The target was a thioesterase domain-containing protein from Alphaproteobacteria.

Target sequence: MPYSDEGFIGLVGPFWQRPDGDSFRYAFMAEDKHHNRRGVVQGGMLMTFADRSLGMTCWYANGRQPQATVQLDVHFVDAVQIGEFVQAKCRVVRRTRSLVFMAADLVVGTRVVATAQGVWKTVKPKA

Starting minibinder sequence: MEDDRRDWVRPGRSTRRLHRLFFAQNARRPDSPLGEIARHAVRMLEDGADDEAIMRITDDFHRARADPEFGRRVVRRLR

Structure prediction before any mutation:
Amino acid sequence: MPYSDEGFIGLVGPFWQRPDGDSFRYAFMAEDKHHNRRGVVQGGMLMTFADRSLGMTCWYANGRQPQATVQLDVHFVDAVQIGEFVQAKCRVVRRTRSLVFMAADLVVGTRVVATAQGVWKTVKPKA
Amino acid sequence: MEDDRRDWVRPGRSTRRLHRLFFAQNARRPDSPLGEIARHAVRMLEDGADDEAIMRITDDFHRARADPEFGRRVVRRLR
């Protein structure tokens, strides 16, 4: 199953999904469980959402081959308030034989709240 | 905003609905192999194909995205 709400993702999710071209787009609703002491969404939540969204996008783009995260950077651009619907707009920057370079904007409507980029590597399937 | 919510699917609950939306959108592609695979998947969904069959054609689609030669083989098989 390529996407599930069990475990950690179930605690912080759900992460909603919709078609977006030949791929999917992901989103979450900012709820009370996501906020920090100042009442805005935790940076760690945005990092978790970016990692999952980019990872899934990468996985589909790479023919659903096994993969591992090598690197992820996130820049927090604007605060996310409770009640906002945050979408991840992911893209493949480049795919090589063993690496996939990914980028995303996290948005509320047209407002960019974070940017993310990362590298995933194709790993050998387990026997 | 409200229009966006109609296309959003909760993971693990509406896999068939998600794939119906996905393939309907991609069936409008004029190209092969992806457009052809998507049109076949729409017909499978209309004909009541089971979840396993839908997951197999979905796998074919994403593998074809990653490997054009594989995609051409899939299209030849579907014809």

All structures and effects on binding described here were computed rather than measured, and reflect how a structure prediction model judged each interface.

The first candidate carried G12L/F61L/A66S. In the starting binder, loop residue Gly12 grazed target Tyr3, while in helix 3 Phe61 rested on target Asp22 and Ala66 met target Asn62 and hydrogen-bonded through its backbone to target Arg95. Introducing these substitutions was predicted to lower binding sharply, so the starting design remained the running best. The variant could not be placed reliably on the target, leaving the cause unresolved.

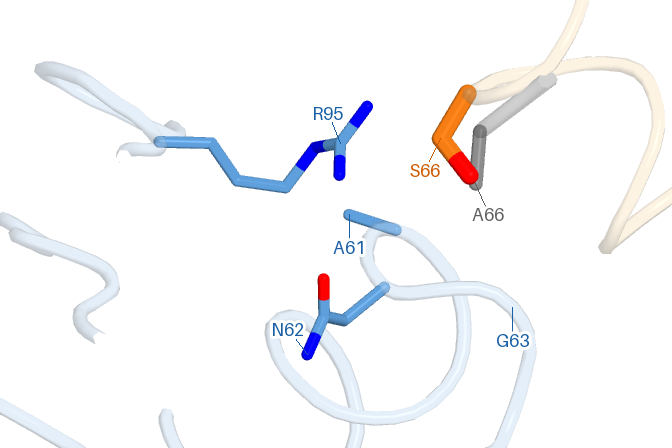
A66S is overlaid on the earlier pose, with the old side chain in gray, the new one in orange, and target Ala61, Asn62, Gly63 and Arg95 in blue. These views use one predicted model apiece and draw its polar contacts as dashes; some don't hold up in repeat predictions, and the text doesn't count them.

Q25A shortened a glutamine in binder helix 1 that only brushed target Pro19, Asp20 and Gly21. The model suggested that this did not affect recognition of the target, and it was not retained. The alanine made no lasting contact, which implied that the glutamine had contributed little.

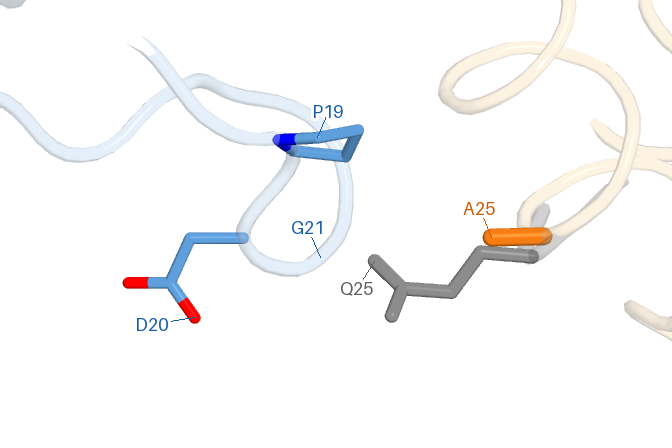
Q25A is shown beside target Pro19, Asp20 and Gly21.

V9T/T58Q/F61Y altered binder Val9, a loop residue whose backbone paired with that of target Gln17, along with Thr58, at the fringe of target Arg64, and Phe61, against target Asp22. Relative to the running best, this candidate was predicted to bind worse and was set aside. The backbone pairing survived, and target Asp22 gained a hydrogen bond from binder Tyr61 and a salt bridge from binder Arg29. These contacts did not explain the decline.

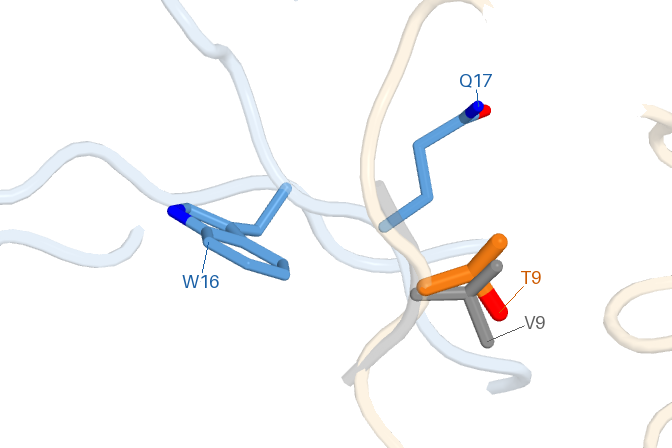
V9T is shown with target Trp16 and Gln17.

H19Y/H62F replaced two binder histidines: His19 in helix 1, which had no stable partner, and His62 in helix 3, which lay against target Tyr60 and Arg64. With these substitutions, the binder was predicted to grip the target better, and it became the running best. Both new rings reached target Phe24. Binder Tyr19 also hydrogen-bonded to target Tyr60, and Phe62 kept the histidine's partners. The gain plausibly came from an aromatic cluster shared between the proteins, although neither substitution was tested alone.

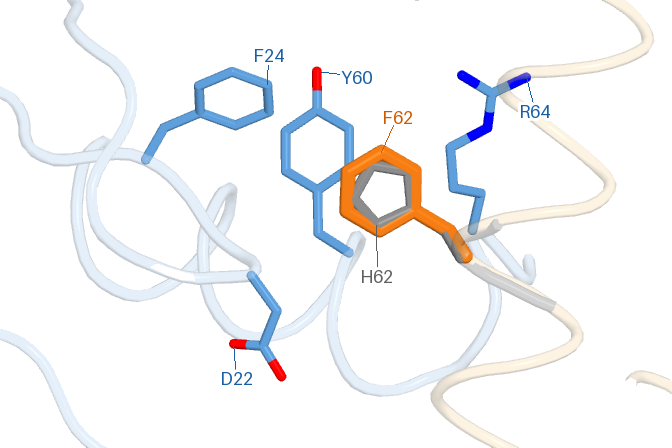
H62F is shown among target Asp22, Phe24, Tyr60 and Arg64.

Y19Q/L21M/F22W fell within binder helix 1, where Tyr19 engaged target Phe24 and Tyr60, Leu21 touched target Pro19, and Phe22 lay across target Pro19, Asp22, Ser23 and Phe24. Here the substitutions greatly lowered predicted binding and were discarded. Binder Met21 and Trp22 kept much the same partners, but Gln19 held none, and binder Arg63 lost touch with target Gly63. Removal of the tyrosine ring was a likely cause, though the bulkier tryptophan may also have fitted poorly.

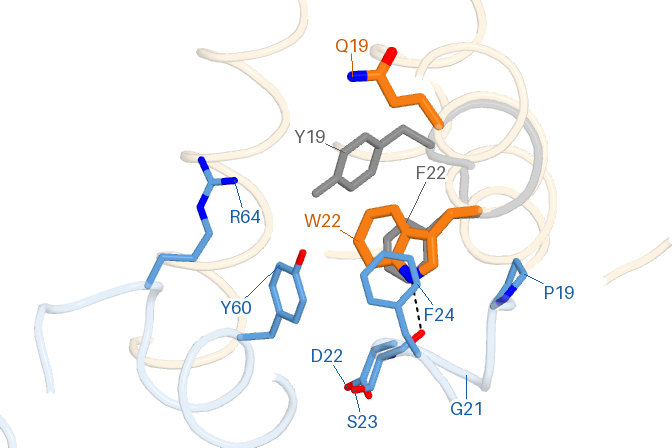
F22W and Y19Q are shown with target Pro19, Asp22, Ser23, Phe24 and Tyr60.

R5Y/W8L changed the binder's N-terminal loop. Arg5 touched target Phe85, and Trp8 spread over a strand surface formed by target Trp16, Gln17, Arg18, Arg25, Tyr26, Ala27, Phe85 and Gln87. In the prediction, this mutant looked like a large step backward, and it was rejected. Binder Tyr5 found no consistent partner, and Leu8 reached only target Trp16, Arg18 and Phe85. Leucine was probably too small to replace the broad indole, although its effect was not isolated.

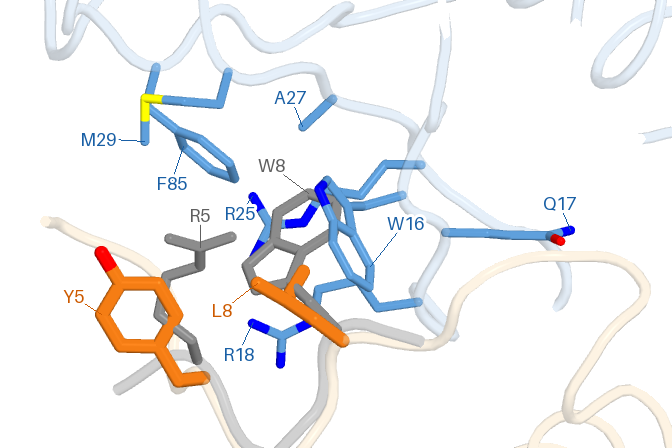
W8L and R5Y are shown with target Trp16, Gln17, Arg18, Arg25, Ala27 and Phe85.

L18K put a charge into binder helix 1, where Leu18 had nestled against target Gln17, Arg18, Pro19 and Phe24. Introducing it was expected to lower binding, and leucine was kept. The lysine hydrogen-bonded to target Gln17 and Tyr60 but gave up target Arg18 and Pro19, while binder Phe62 parted from target Phe24. The new polar bonds apparently did not repay the lost packing and the cost of partly burying a charge.

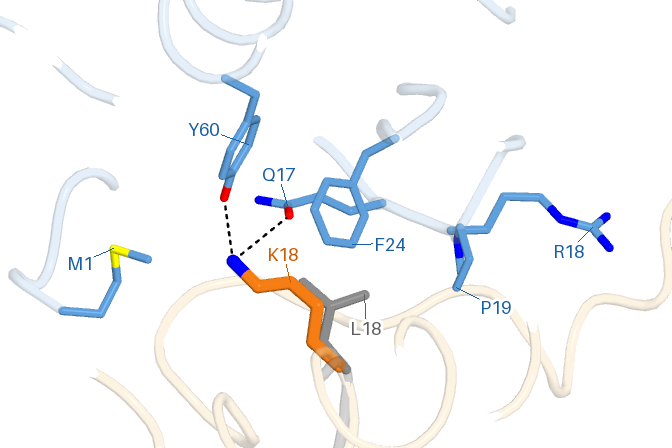
L18K is shown among target Gln17, Arg18, Pro19, Phe24 and Tyr60.

L18T/F22I replaced two binder residues, one helical turn apart, that shared target Pro19 and Phe24. The model suggested that the pair severely hindered recognition, and the running best was unchanged. No dependable bound arrangement emerged. Both replacements were smaller and β-branched, so they may have underfilled this patch or destabilized helix 1.

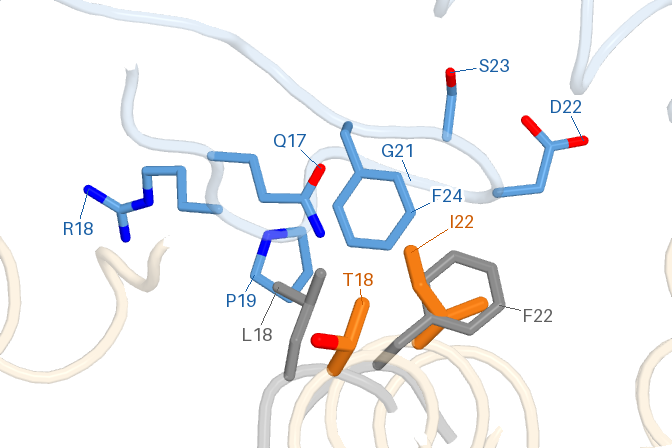
F22I and L18T are shown with target Gln17, Arg18, Pro19, Asp22, Ser23 and Phe24.

F22M/N26G/F62E removed binder Phe22 from the target surface around Pro19 and Phe24, binder Asn26 from its hydrogen bond to the backbone of target Gly21, and binder Phe62 from target Phe24, Tyr60 and Arg64. Relative to the running best, this candidate was computed to bind far worse and was dropped. Its placement was too uncertain for contacts to be assigned. Losing two rings, charging the aromatic cluster and loosening a helix with glycine could each have contributed.

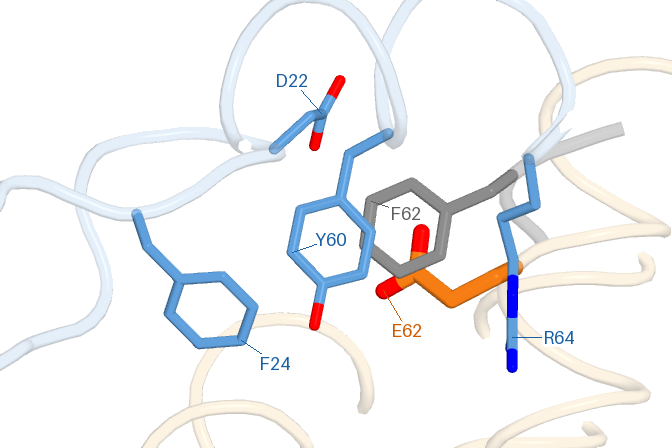
F62E is shown with target Asp22, Phe24, Tyr60 and Arg64.

N26Q/R63L lengthened binder Asn26, the partner of target Gly21, and replaced binder Arg63, which leaned from helix 3 onto target Gly63. With these substitutions, the modelled grip was about the same, and neither was adopted. Binder Gln26 preserved the hydrogen bond and reached target Asp22, whereas Leu63 scarcely met target Gly63. Packing gained and lost elsewhere appeared to balance out.

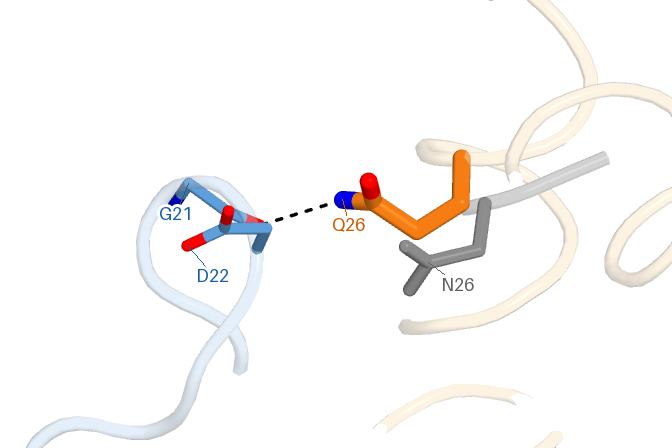
N26Q is shown beside target Gly21 and Asp22.

A66D added a carboxylate to binder helix 3, where Ala66 had touched target Asn62 and bonded to target Arg95 through its backbone. Here the substitution raised predicted binding and was carried into the running best. Binder Asp66 formed a salt bridge with target Arg95, and this charge pairing was the likeliest source of the gain. The helix also resettled: binder Met55 and Asp59 now lay against target Arg64 and binder Thr58 against target Tyr60, while binder Arg5, Phe62 and Arg63 gave up some packing.

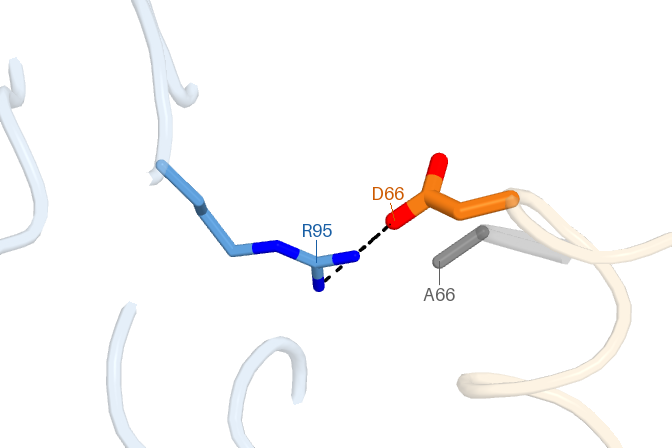
A66D is shown with target Arg95, with the earlier binder overlaid on the new pose.

R13Y/R65M removed two binder arginines. Arg13, in the loop, only skimmed target Asp5, whereas Arg65 in helix 3 held target Asp22 by a salt bridge and a hydrogen bond to its backbone. As modelled, the mutant looked like a major setback and was not kept. Binder Tyr13 made no persistent contact, Met65 merely rested against target Asp22, and binder Phe61 lost that same partner. The missing positive charge at position 65 was the more plausible explanation.

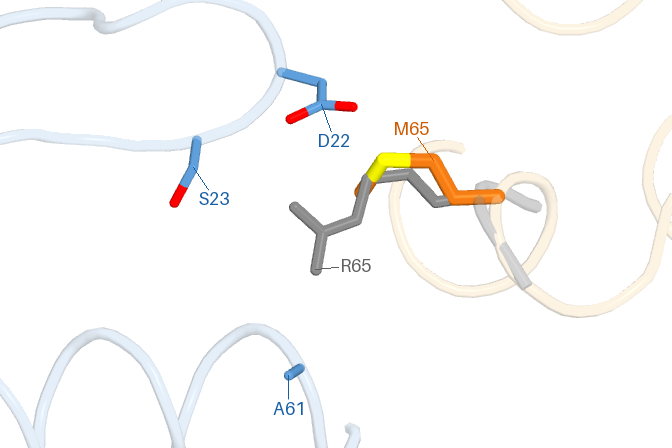
R65M is shown with target Asp22, Ser23 and Ala61.

D7L/P11M/R65K changed binder Asp7, salt-bridged to target Arg18, binder Pro11, in the loop against target Tyr3 and Phe15, and binder Arg65, paired with target Asp22. Introducing the three substitutions was predicted to raise binding, and all entered the running best. Leu7 still lay along target Arg18 without the salt bridge, and Lys65 reproduced the arginine's interactions. Met11 extended to target Trp16, Gln17, Tyr26 and Met56 and made a backbone hydrogen bond with target Phe15. Its longer side chain, and the amide hydrogen that proline lacks, offered a reasonable explanation, but no variant separated the three effects.

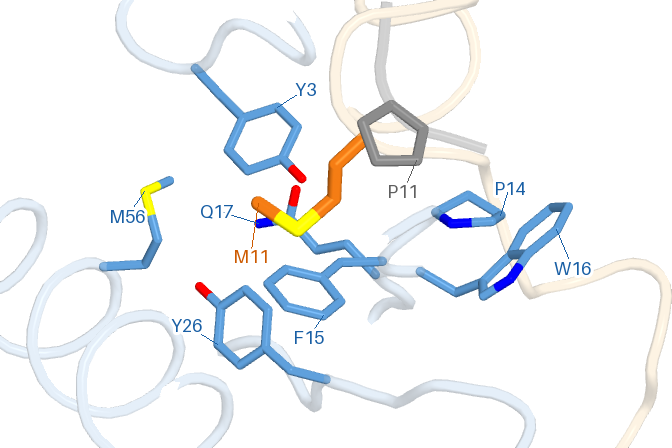
P11M is shown among target Tyr3, Pro14, Phe15, Trp16, Gln17, Tyr26 and Met56.

M11Y/G12M/D66Q altered binder Met11 in that largely hydrophobic pocket, Gly12 near target Tyr3, and Asp66 opposite target Arg95. The model suggested that the combination hindered recognition, and the running best stood. Binder Tyr11 kept the backbone bond but lost target Tyr3, Trp16 and Met56, while Met12 took up target Tyr3. Binder Gln66 hydrogen-bonded to target Arg95 and the backbone of target Ala61. Poorer filling of the pocket and loss of the salt bridge may both have mattered.

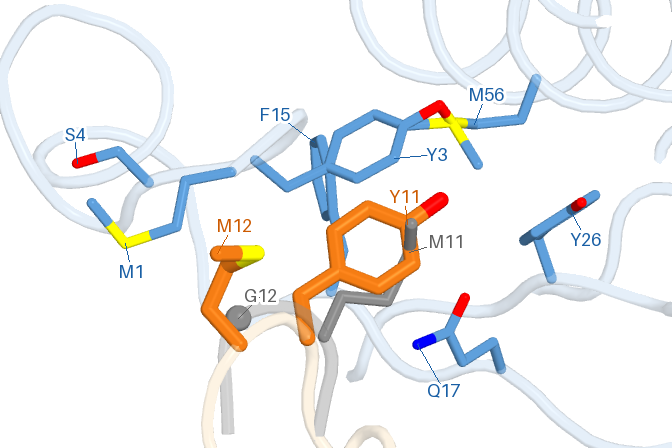
M11Y and G12M are shown with target Tyr3, Phe15, Gln17, Tyr26 and Met56.

R13N/F62Y replaced binder Arg13, by then salt-bridged to target Asp5, and binder Phe62, which sat against target Ser23, Phe24 and Tyr60. Relative to the running best, the candidate was expected to bind about equally and was not adopted. Asn13 lost the salt bridge, while Tyr62 kept the aromatic contacts and hydrogen-bonded to target Ser23. Position 62 seemed to accept either ring, although opposing effects could have cancelled.

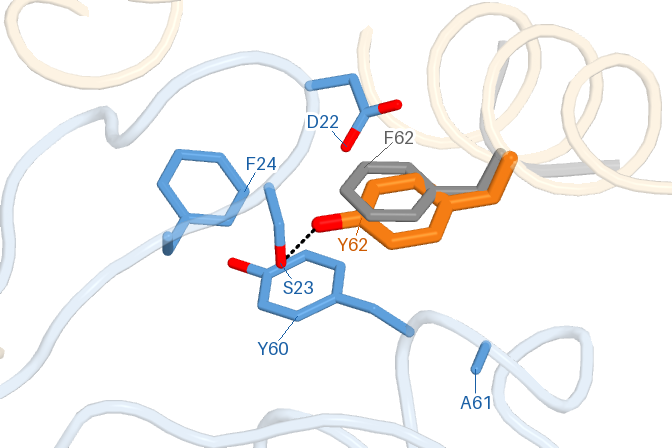
F62Y is shown with target Asp22, Ser23, Phe24, Tyr60 and Ala61.

L7Y exchanged the binder loop leucine that lay along target Arg18. With this substitution, the binder was predicted to grip about as well as before, and leucine stayed. The tyrosine met the same arginine and nothing further, suggesting that a ring had little to add there.

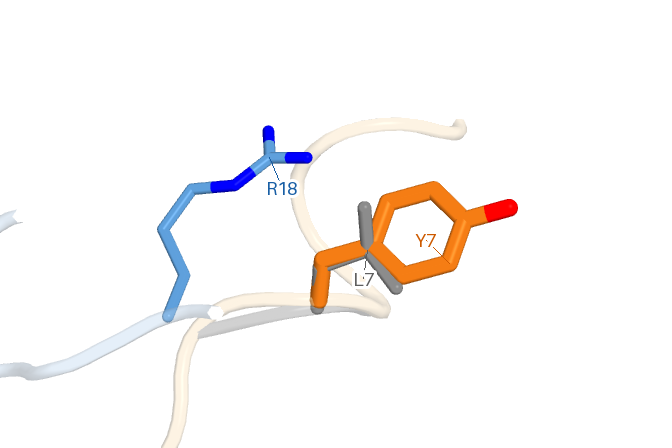
L7Y is shown beside target Arg18.

R56K changed an arginine in binder helix 3 that made only glancing contact with target Arg64. Here the substitution kept computed binding steady and was not carried forward. The lysine had no regular partner, consistent with a peripheral position.

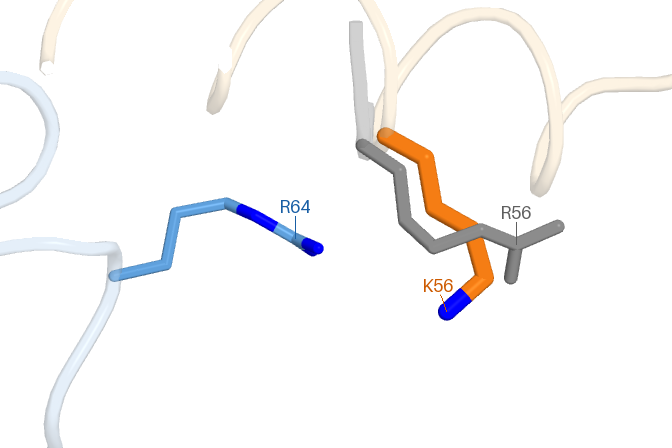
R56K is shown near target Arg64.

Q25L made binder Gln25, at the edge of target Pro19, hydrophobic. In the prediction, the mutant looked like neither a gain nor a loss, and glutamine was retained. The leucine did settle against target Pro19, but since alanine had also been neutral, this position probably mattered little.

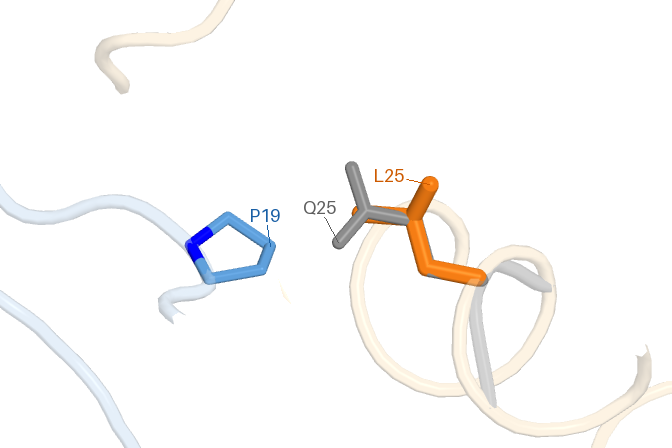
Q25L is shown beside target Pro19.

L7W/W8T/M11I changed three binder loop residues: Leu7 on target Arg18, Trp8 on the strand surface around target Trp16 and Phe85, and Met11 in the pocket lined by target Tyr3, Tyr26 and Met56. Introducing them was predicted to lower binding greatly, and they were rejected. The model found no trustworthy docking for this variant. Loss of the indole at position 8 was a likely factor, as in R5Y/W8L, and a tryptophan at the neighbouring position evidently did not rescue the combination.

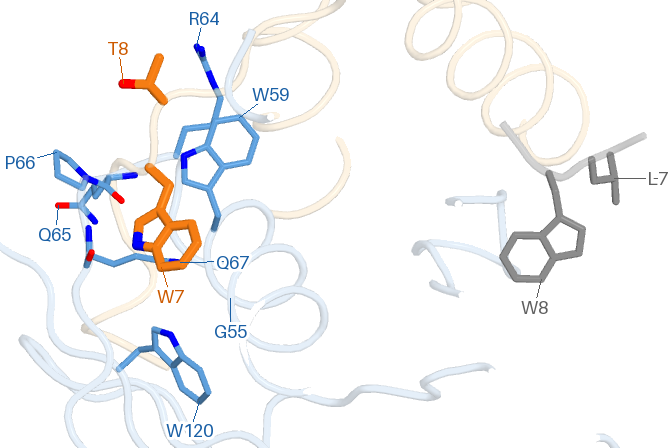
W8T and L7W are overlaid on the earlier pose, with target Gly55, Trp59, Arg64, Gln65, Pro66, Gln67 and Trp120 drawn.

The best design overall carried D7L/P11M/H19Y/H62F/R65K/A66D. It was predicted to bind far better than the starting design, and its interface was modelled with confidence.

Final sequence: MEDDRRLWVRMGRSTRRLYRLFFAQNARRPDSPLGEIARHAVRMLEDGADDEAIMRITDDFFRAKDDPEFGRRVVRRLR

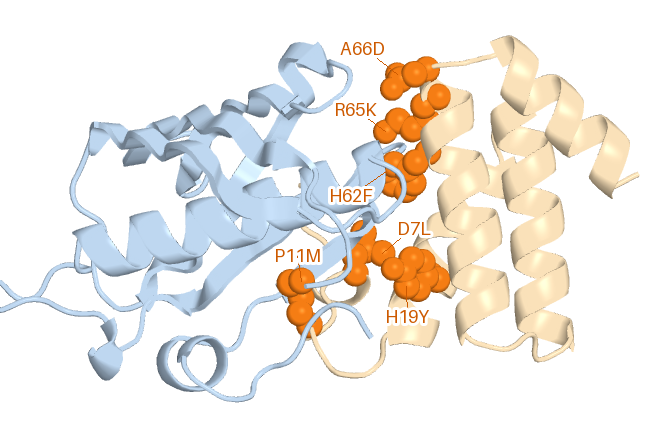
The whole final complex is shown with the target in pale blue, the binder in pale orange, and the side chains that differ from the start as orange spheres.

Taken together, the predictions favored a binder loop that laid tryptophan at position 8 across the target strands, reached toward target Tyr26 and Met56 with a flexible hydrophobic residue such as methionine at position 11, and paired its backbone with target Phe15 and Gln17. On the binder helices, they favored leucine at position 18 and aromatic rings at 19, 22 and 62, together covering target Pro19, Phe24 and Tyr60. Beside this core, they favored a positive side chain at binder position 65 for target Asp22 and a negative one at 66 for target Arg95. Binder positions 7, 25 and 56 tolerated the single substitutions tried without benefiting from them. The predictions disfavored candidates that shrank binder Trp8, placed polar or charged residues such as lysine, glutamine or glutamate in the helical core, or neutralized position 65 or 66, although most of that evidence came from combined substitutions. Additional hydrogen bonds were no dependable replacement for hydrophobic fit and matched charges.